Client: The target is the HTH-type transcriptional regulator SarZ from Bacillota, and the binder is a 67-residue minibinder.
Target sequence: MNNKEMAKQLFMLVGLMQREPIKKMQKISQGEMAMLGFLTYEKSETNPKELSERFNLSTARVANTLNSLERKEYIKRVHDSFDRRKVMVYITEKGKEVFTETEKEALNEFSKLLSYLGENDSLCLLKIVDKIEAFYSQK
Starting binder, the first template: PLWLFWLAQAQAEDVFEQVEREEDDPEEIARRAFETLTERNAGDPRLTLLVRLAGSVLAAELAARRS

Backbone model:
């Protein structure tokens, strides 16, 4: 097996590891989780411009994601009483609950993988990831 | 830290969608997408790693879908 074949297999496997926890839940996209995570851990309030700039996402992607989150009642938009064009975005209690439960399930899925690998292989994996991070940081 | 993984995937998907509107060749789509992802995240080595990994998966899926 050559490095090109190994690289193809590795790229697909990494994708599965990143996406499987979200896929099993099927209620919520990765963009939605990213925004709920930001609102939960970084700032309890924001605006669409900050999300677009901070996340390097197009305004169309941000608008679509915010519309979906609001429809699901995971966020609310509050207009400035003086200037209706100024909109603040807040996470709701329902949104925090969904984010926290989704994060917990994702961690549980990763924990199952690590338990399957065993402690020694899990520690090896972390060392390999550190080497990969170092490789990209040099460039 | 875990929500940064979701951010990386979302950004990569956004960039690939933008390039796909203007380009049909899977190899050129991937090349342009990687250039954009690398430029946008140049100041953050950890996020750059995560977006490049997400982009690599998307590039592989694109190539398989159109082969």
């Amino acid at each position: 097996m050559n490095n090109k074949e190994m690289a193809k297999q590795l790229f697909m496997l990494v994708g599965l590891m990143q996406r499987e926890p979200i896929k099993k839940m099927q209620k919520i996209s990765q963009g939605e989780m990213a925004m709920l995570g930001f609102l939960t851990y970084e700032k309890s309030e924001t605006n669409p411009k900050e999300l677009s700039e901070r996340f390097n996402l197009s305004t169309a992607r941000v608008a679509n994601t915010l519309n979906s989150l609001e429809r699901k009642e995971y966020i609310k938009r509050v207009h400035d009483s003086f200037d209706r064009r100024k909109v603040m975005v807040y996470i709701t209690e329902k949104g925090k609950e969904v984010f926290t439960e989704t994060e917990k399930e994702a961690l549980n899925e990763f924990s199952k993988l690590l338990s399957y690998l065993g402690e020694n292989d899990s520690l090896c994996l972390l060392k390999i990831v550190d080497k990969i991070e170092a490789f990209y940081s040099q460039k | 830290p875990l929500w940064l993984f979701w951010l990386a995937q979302a950004q990569a998907e956004d960039v690939f969608e933008q390039v796909e509107r203007e380009e049909d060749d899977p190899e050129e789509i991937a090349r342009r997408a990687f250039e954009t992802l690398t430029e946008r995240n140049a100041g953050d080595p950890r996020l750059t790693l995560l977006v490049r990994l997400a982009g690599s998966v998307l590039a592989a899926e694109l190539a398989a879908r159109r082969s």

Consultant: Everything here, structures and binding changes alike, comes from a prediction model's scoring of the interface; nothing has been measured in the lab.

Client: Does Leu49Met, in the binder's third helix, reduce its affinity for the target? What does Leu49 touch in the template?

Consultant: No, the prediction leaves affinity about as it is, and the template is unchanged. The template has no reliable modelled pose, so contacts of Leu49 can't be named, nor can those of Met49. Both side chains are nonpolar and similar in size, which may be why little changes.

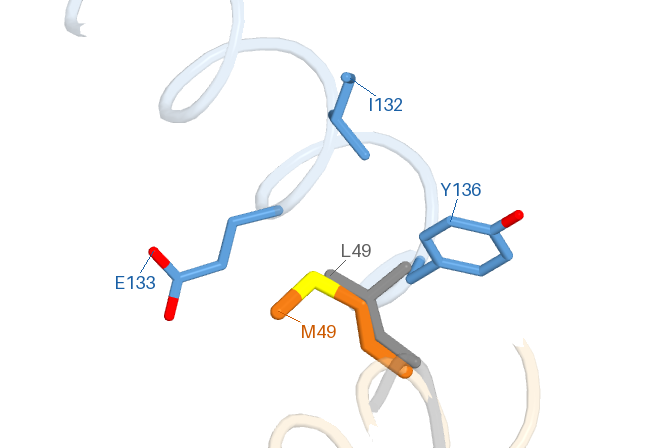
Binder Leu49Met near target Ile132, Glu133 and Tyr136, with the old side chain gray, the new one orange and the target's residues blue. Throughout, dashed lines are the polar contacts of just the one model drawn; the description keeps to bonds found in a majority of the models.

Client: Assume Leu2Thr/Ala64Arg were introduced, at the start of helix 1 and in helix 3. Neither old residue has a dependable modelled contact. Is binding to the target predicted to drop?

Consultant: No, it's predicted to rise, and both substitutions enter the template. The mutant now has a usable pose. In it, binder Thr2 packs against target Glu103 and hydrogen-bonds to it, which a leucine side chain cannot do. Binder Arg64 lies close to target Arg19, a like charge that should help little. Thr2 is the likelier contributor, but the pair was not separated.

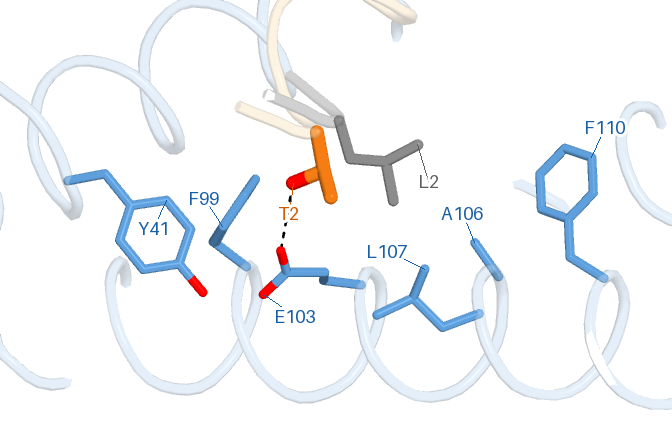
Binder Leu2Thr near target Tyr41, Phe99, Glu103, Ala106, Leu107 and Phe110.

Client: I need a short answer for my report: what is the expected effect of Ala10Lys/Arg52Met on binding? Binder Ala10, in helix 1, packs on target Gln30. Binder Arg52, in helix 3, packs on target Tyr136 and hydrogen-bonds to it.

Consultant: It is expected to diminish binding severely, so the template stays. The mutant has no reliable pose, and its new contacts are unknown. Lysine puts a long, charged chain where a small alanine sat, and methionine's side chain cannot replace arginine's hydrogen bond. Either could contribute; the prediction doesn't say which.

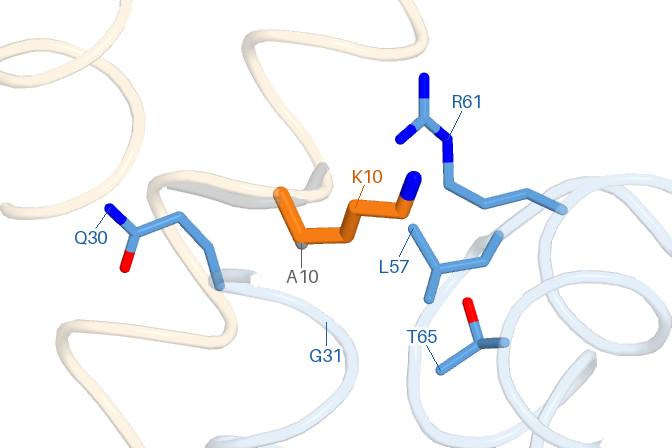
Binder Ala10Lys laid onto the earlier design's pose, near target Gln30, Gly31, Leu57, Arg61 and Thr65.

Client: Is this binder a worse binder after Gln9Tyr/Arg52Trp than the template is? Binder Gln9, in helix 1, packs on target Gln30, and Arg52 has the Tyr136 contacts you just heard.

Consultant: Yes, it is predicted to bind worse, and the template is kept. Again no dependable pose emerges, so the contacts can't explain the result. Both newcomers are bulky aromatics replacing flexible polar chains, and a poor fit at one or both sites is possible.

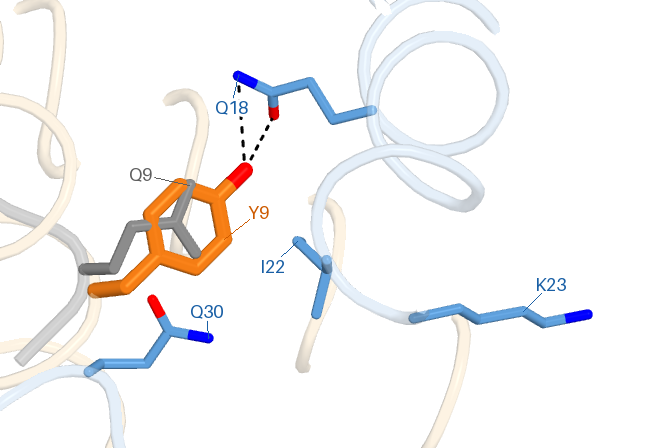
Binder Gln9Tyr near target Gln18, Ile22, Lys23 and Gln30.

Client: Is the Phe5Leu/Gln11Leu variant a weaker or stronger partner for the target? Both sit in helix 1. Binder Phe5 has no steady target contact, whereas the Gln11 side chain hydrogen-bonds to the backbone of target Phe55 and packs on target Asn56.

Consultant: Weaker by a wide margin, it appears from the prediction, and neither substitution is kept. The modelled pose is lost. Leucine's side chain cannot make Gln11's hydrogen bond, which is a plausible part of the loss, though Phe5Leu was changed at the same time.

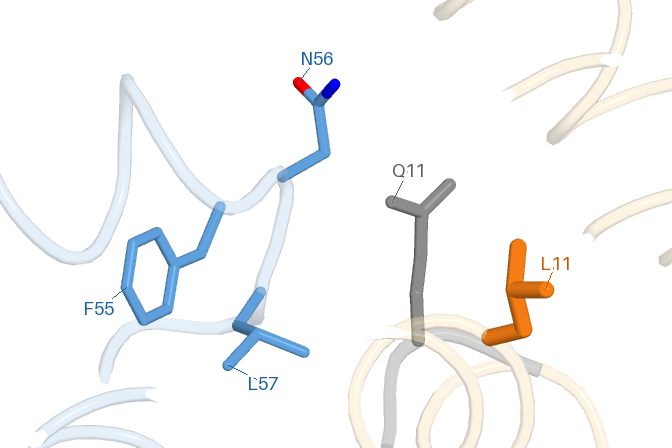
Binder Gln11Leu laid onto the earlier design's pose, near target Phe55, Asn56 and Leu57.

Client: Does Thr2Arg/Leu49Met reduce the binder's affinity for the target? Thr2 packs on and hydrogen-bonds to target Glu103. Leu49 now has a visible site, against target Ile132, Glu133 and Tyr136.

Consultant: Yes, a large reduction is predicted, and the template stands. This is a useful caution: arginine beside Glu103 looks attractive on charge alone, yet the mutant has no reliable pose to show such a pairing. The contacts leave the result unexplained, and the two substitutions can't be told apart here.

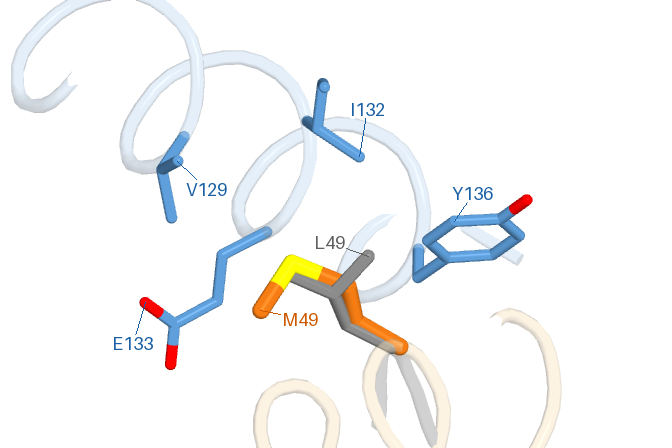
Binder Leu49Met laid onto the earlier design's pose, near target Val129, Ile132, Glu133 and Tyr136.

Client: Assume Asp14Glu/Val57Gly were introduced. Binder Asp14, in helix 1, packs on target Leu57 and Arg61, forms a salt bridge with Arg61 and hydrogen-bonds to the backbone of target Ser58. Binder Val57, in helix 3, packs on target Val14, Gly15 and Gln18. Is binding predicted to drop?

Consultant: No, it's predicted to rise, and both changes join the template. Glu14 keeps the hydrogen bond to the Ser58 backbone, adds one to the Ser58 side chain and packs on Leu57, Ser58 and Arg61, although the salt bridge is no longer seen. Gly57 has only slight contact with its old neighbors. Glutamate's extra length may favor Ser58, but the pair shares the credit.

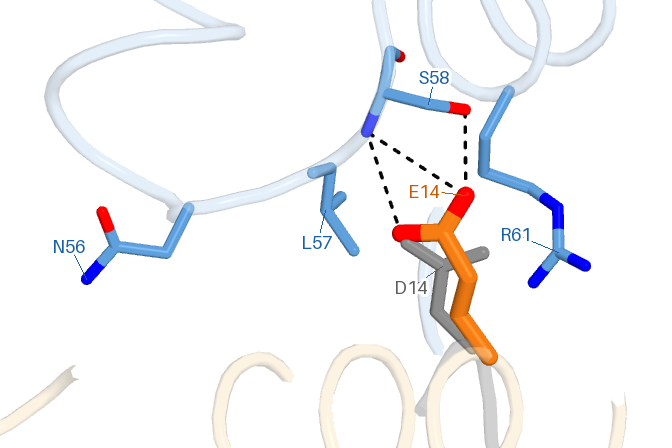
Binder Asp14Glu near target Asn56, Leu57, Ser58 and Arg61.

Client: In brief, what is the expected effect of Glu14Asp/Ala60Val on binding? This returns position 14 to aspartate, giving up Glu14's contacts with Ser58. Binder Ala60, in helix 3, packs on target Phe11.

Consultant: It is expected to diminish binding, so the template keeps Glu14 and Ala60. Asp14 regains its salt bridge with Arg61 but loses the Ser58 side-chain bond. Val60 reaches target Phe11, Met12 and Gly15, while binder Trp3 gains packing on Phe99 and Ser56 on Phe11. More contacts thus accompany a poorer prediction. The shorter acid may be part of the reason, but valine's effect isn't isolated.

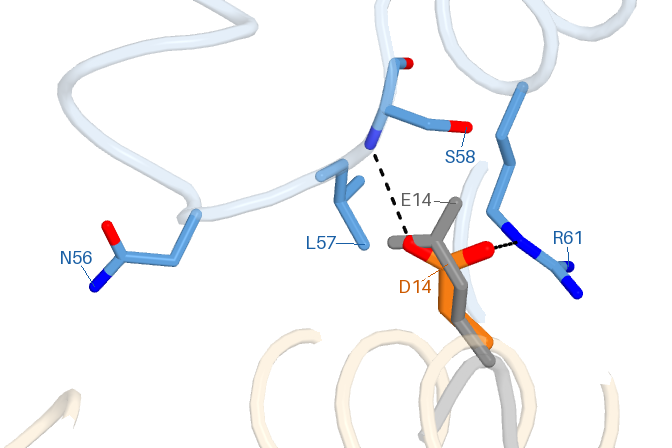
Binder Glu14Asp near target Asn56, Leu57, Ser58 and Arg61.

Client: Is this binder a worse binder after Leu49Met/Arg52Val than the template is? Leu49 packs on target Ile132, Glu133 and Tyr136; Arg52 packs on and hydrogen-bonds to Tyr136.

Consultant: No, it is predicted to bind better, and both substitutions are carried forward. Met49 keeps Leu49's contacts and adds target Val129. Val52 still packs on Tyr136 without the hydrogen bond, and binder Pro45 now packs there too. Nonpolar packing around the tyrosine ring may make up for the lost bond, though the pair was tested only together.

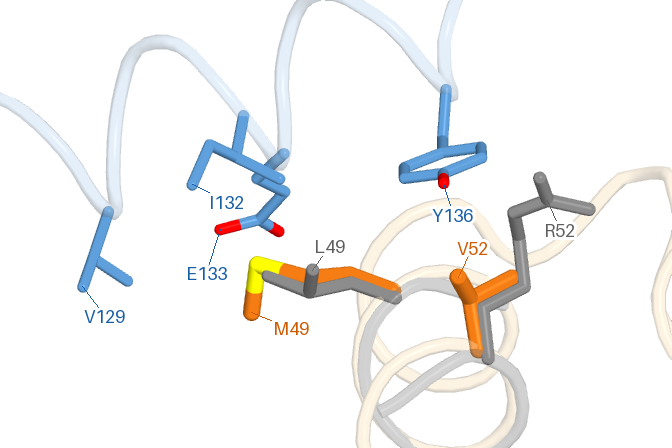
Binder Leu49Met/Arg52Val near target Val129, Ile132, Glu133 and Tyr136.

Client: Is the Trp6Phe/Ala60Leu variant a weaker or stronger partner for the target? Binder Trp6, in helix 1, packs on target Gln30, Met33, Ala34, Phe99, Glu103 and Ala106. Ala60 packs on Phe11.

Consultant: Weaker, it appears from the prediction, and the template is unchanged. Phe6 keeps much of the pocket and touches Met25, but loses Glu103 and Ala106. Leu60 moves from Phe11 to Met12, and the hydrogen bond from binder Gly57's backbone to target Gln18 disappears. Phenylalanine's smaller ring system probably covers less surface, though Leu60 may also contribute.

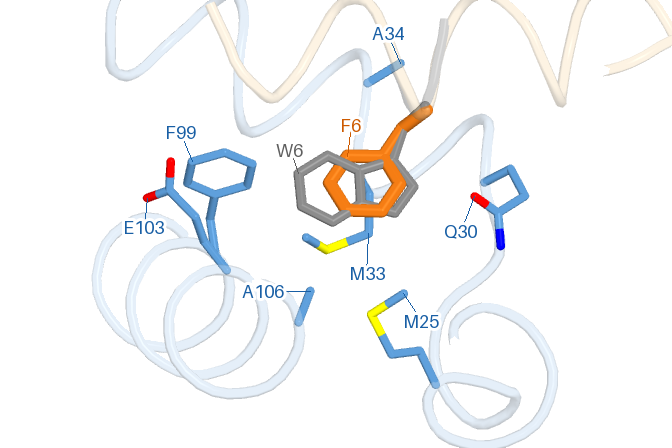
Binder Trp6Phe near target Met25, Gln30, Met33, Ala34, Phe99, Glu103 and Ala106.

Client: Does Pro45Ile/Met49Arg reduce the binder's affinity for the target? Both are in helix 3: Pro45 packs on target Tyr136 and Ser137, and Met49 on Val129, Ile132, Glu133 and Tyr136.

Consultant: Yes, by a large predicted amount, and neither is adopted. Arg49 does form a salt bridge with Glu133, but loses Val129 and Ile132. Ile45 has little left of Pro45's contacts. Nearby, binder Arg46 loses its packing on Glu133, Thr48 its packing on Tyr136, and Gly57 its backbone bond to Gln18. A charged chain suits the nonpolar part of this site poorly, so one new salt bridge may not repay the losses.

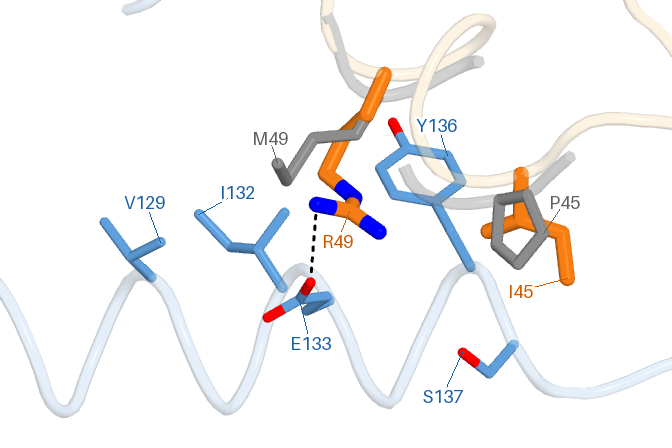
Binder Pro45Ile/Met49Arg near target Val129, Ile132, Glu133, Tyr136 and Ser137.

Client: Assume Ala10Trp/Pro45Met/Met49Tyr/Ala60Tyr were introduced. Ala10 packs on target Gln30, Ala60 on Phe11, and Pro45 and Met49 have the contacts just described. Is binding predicted to drop?

Consultant: Yes, it is predicted to drop sharply, and the template stays. Trp10 packs widely, on target Gly31, Ala34, Met35, Phe55, Leu57, Arg61 and Thr65, but the whole pose shifts. Met45 and Tyr49 have no lasting target contact, and Tyr60 only grazes Leu113. New salt bridges from binder Glu20 to Arg19 and Glu27 to Lys8 don't rescue the prediction. Bulk at positions 10 and 60 may force the shift, but four changes can't be untangled.

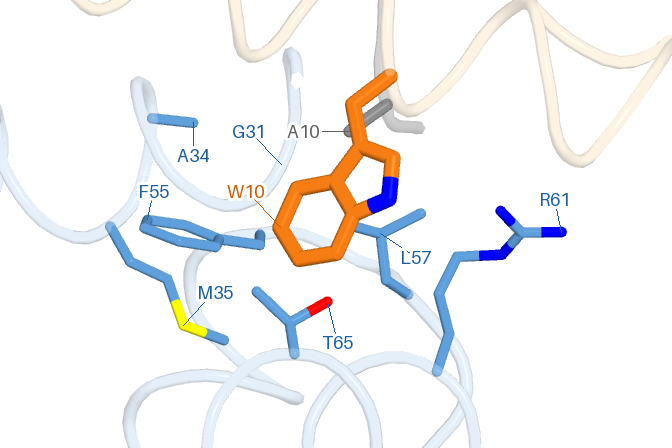
Binder Ala10Trp near target Gly31, Ala34, Met35, Phe55, Leu57, Arg61 and Thr65.

Client: What is the expected effect of Glu17Leu/Asn41Ile/Val52Tyr/Arg64Met, in short? Binder Glu17, in helix 1, forms a salt bridge with target Arg61. Asn41, in helix 2, hydrogen-bonds to target Asn56. In helix 3, Val52 packs on Tyr136, and Arg64 lightly touches Gly15 and Leu16.

Consultant: It is expected to diminish binding greatly, and the template is retained. Leu17 has only faint contact with Arg61, and Ile41 has no steady partner; neither side chain can replace the lost polar interaction. Tyr52 still packs on Tyr136, and Met64 gains packing on Met12, Gly15, Leu16 and Arg19. The lost polar contacts are a plausible cause, but not a proven one.

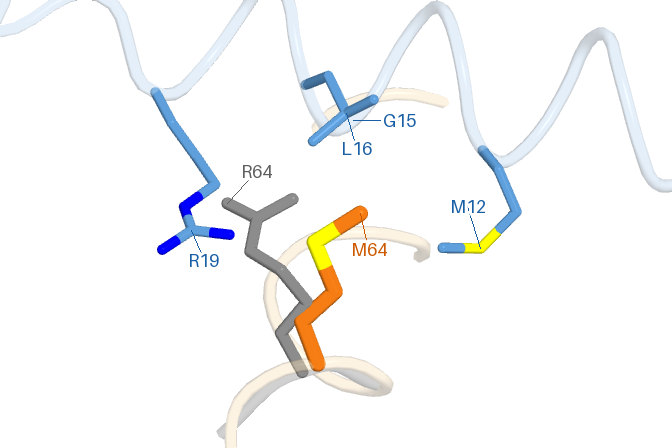
Binder Arg64Met near target Met12, Gly15, Leu16 and Arg19.

Client: Is this binder a worse binder after Glu17Gln/Arg46Val than the template is? Glu17 pairs with target Arg61, and Arg46, in helix 3, packs on and forms a salt bridge with target Glu133.

Consultant: Yes, it is predicted to bind worse, so both charged residues stay. Gln17 still hydrogen-bonds to Arg61, and Val46 still packs on Glu133, but both salt bridges are gone. Binder Asn41 also loses its bond to Asn56. Removing two opposite-charge pairings is a reasonable explanation, without showing which matters more.

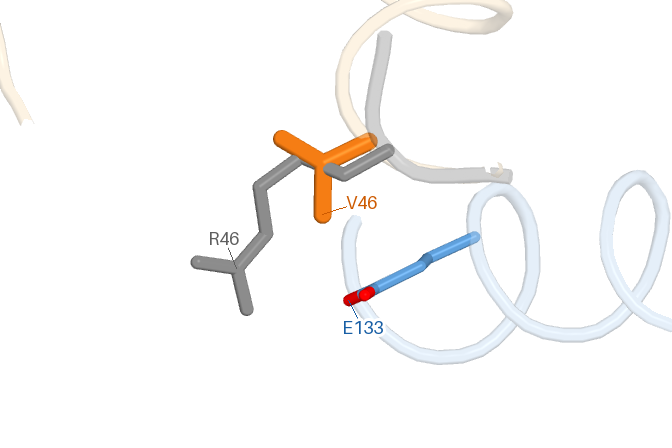
Binder Arg46Val near target Glu133.

Client: Is the Glu17Trp/Arg64Thr variant a weaker or stronger partner for the target? Glu17 has its salt bridge with Arg61; Arg64 has only light contact with Gly15 and Leu16.

Consultant: Weaker, it appears from the prediction, and the template is unchanged. Neither Trp17 nor Thr64 holds a steady target contact. Binder Gln11 and Asn41 lose their contacts with Asn56, and Glu14 its packing on Ser58. Tryptophan cannot replace glutamate's charge beside Arg61, a likely though unisolated factor.

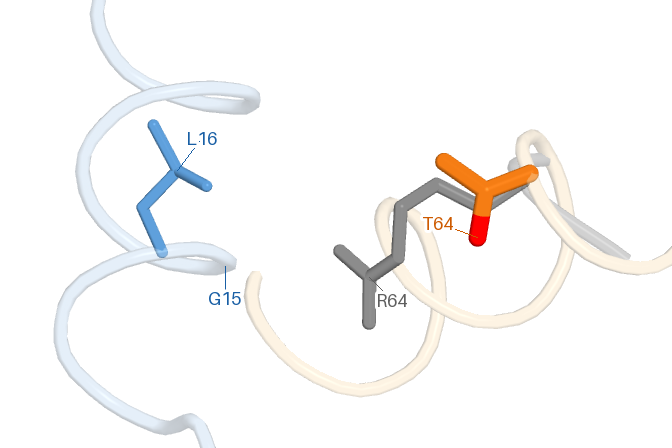
Binder Arg64Thr near target Gly15 and Leu16.

Client: Does Leu47Met reduce the binder's affinity for the target? Leu47 is in helix 3 and has no steady target contact.

Consultant: No, the prediction raises it, and Met47 enters the template. This substitution was made alone, so the gain belongs to it, yet Met47 has no steady target contact either. Elsewhere, binder Thr2 gains packing on target Leu107, while Gln11 and Asn41 lose contacts with Asn56. The contacts don't explain the improvement.

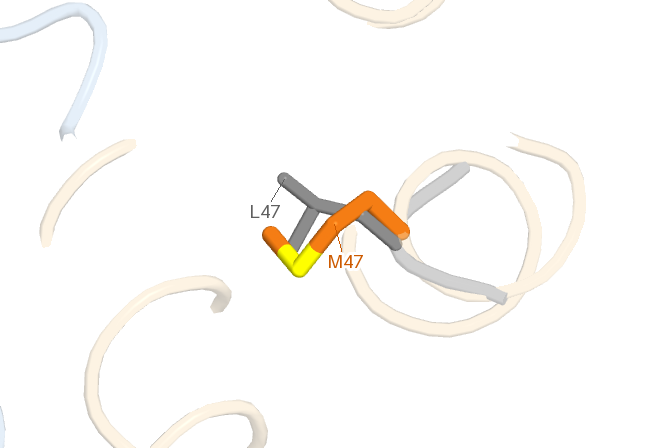
Binder Leu47Met, with no target residue close enough to be drawn.

Client: Assume Val19Leu/Arg40Gln/Leu53Phe/Ala60Ser were introduced. Binder Val19, in helix 1, has no steady target contact. Arg40, in helix 2, hydrogen-bonds through its backbone to target Asn56. In helix 3, Leu53 packs on Val14 and Ala60 on Phe11. Is binding predicted to drop?

Consultant: No, it's predicted to rise, and all four are carried forward. Phe53 packs on Val14 and Gln18, with a backbone hydrogen bond to Gln18. Gln40 keeps its backbone bond and adds packing on Asn56. Ser60 stays on Phe11, Leu19 remains without a steady contact, and Thr2 loses Leu107. Phenylalanine's larger nonpolar surface may help, but the four share the credit.

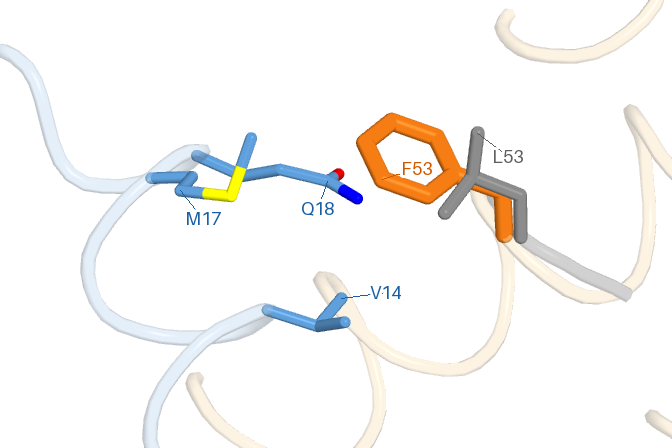
Binder Leu53Phe near target Val14, Met17 and Gln18.

Client: Which design is best overall, and how does it compare with the start?

Consultant: This last mutant is the best, predicted to bind far better than the starting design and with a confident modelled interface.
Final binder sequence: PTWLFWLAQAQAEEVFEQLEREEDDPEEIARRAFETLTEQNAGDPRMTMLVVFAGSGLASELARRRS

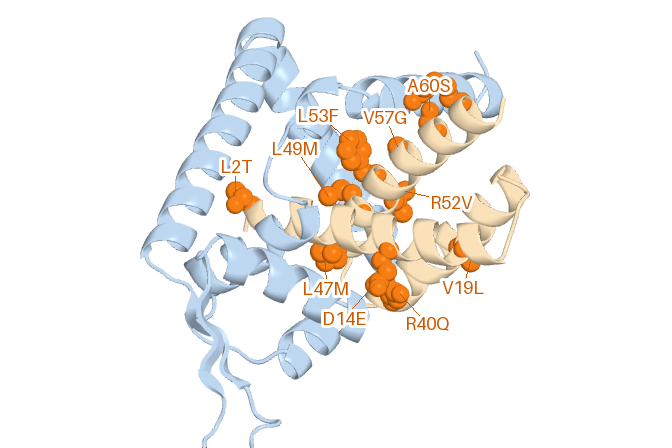
The whole final complex, with the target pale blue, the binder pale orange and the side chains that differ from the start shown as orange spheres.

Client: What, then, does this target want from a binder?

Consultant: The predictions favor two helices with different jobs. On helix 1, Trp6 fills the site around target Met33, Ala34 and Phe99, and the smaller Phe6 appears only in a weaker pair. Trp3 packs nearby, on Phe38, Tyr41 and Phe55, but was never varied. Around them, polar side chains suit the edges: Thr2 for Glu103, Gln11 for the Phe55 backbone, Glu14 for Ser58 and Glu17 for Arg61. Position 10 seems to want a small residue, since lysine and tryptophan both appear only in much weaker mutants.

On helix 3, Met49 and Val52 offer nonpolar packing by Tyr136, with Pro45 beside them and Arg46 pairing with Glu133. Phe53 covers Val14 and Gln18. Position 60 favors small alanine or serine against Phe11; valine, leucine and tyrosine all occur in losing combinations.

What to avoid, on these predictions, is bulk at positions 10 and 60, charge at 49, and loss of the acid at 17. Most of these lessons rest on combined substitutions, so they remain tentative. Nor is a longer contact list, or one new salt bridge, a reliable sign of a better prediction.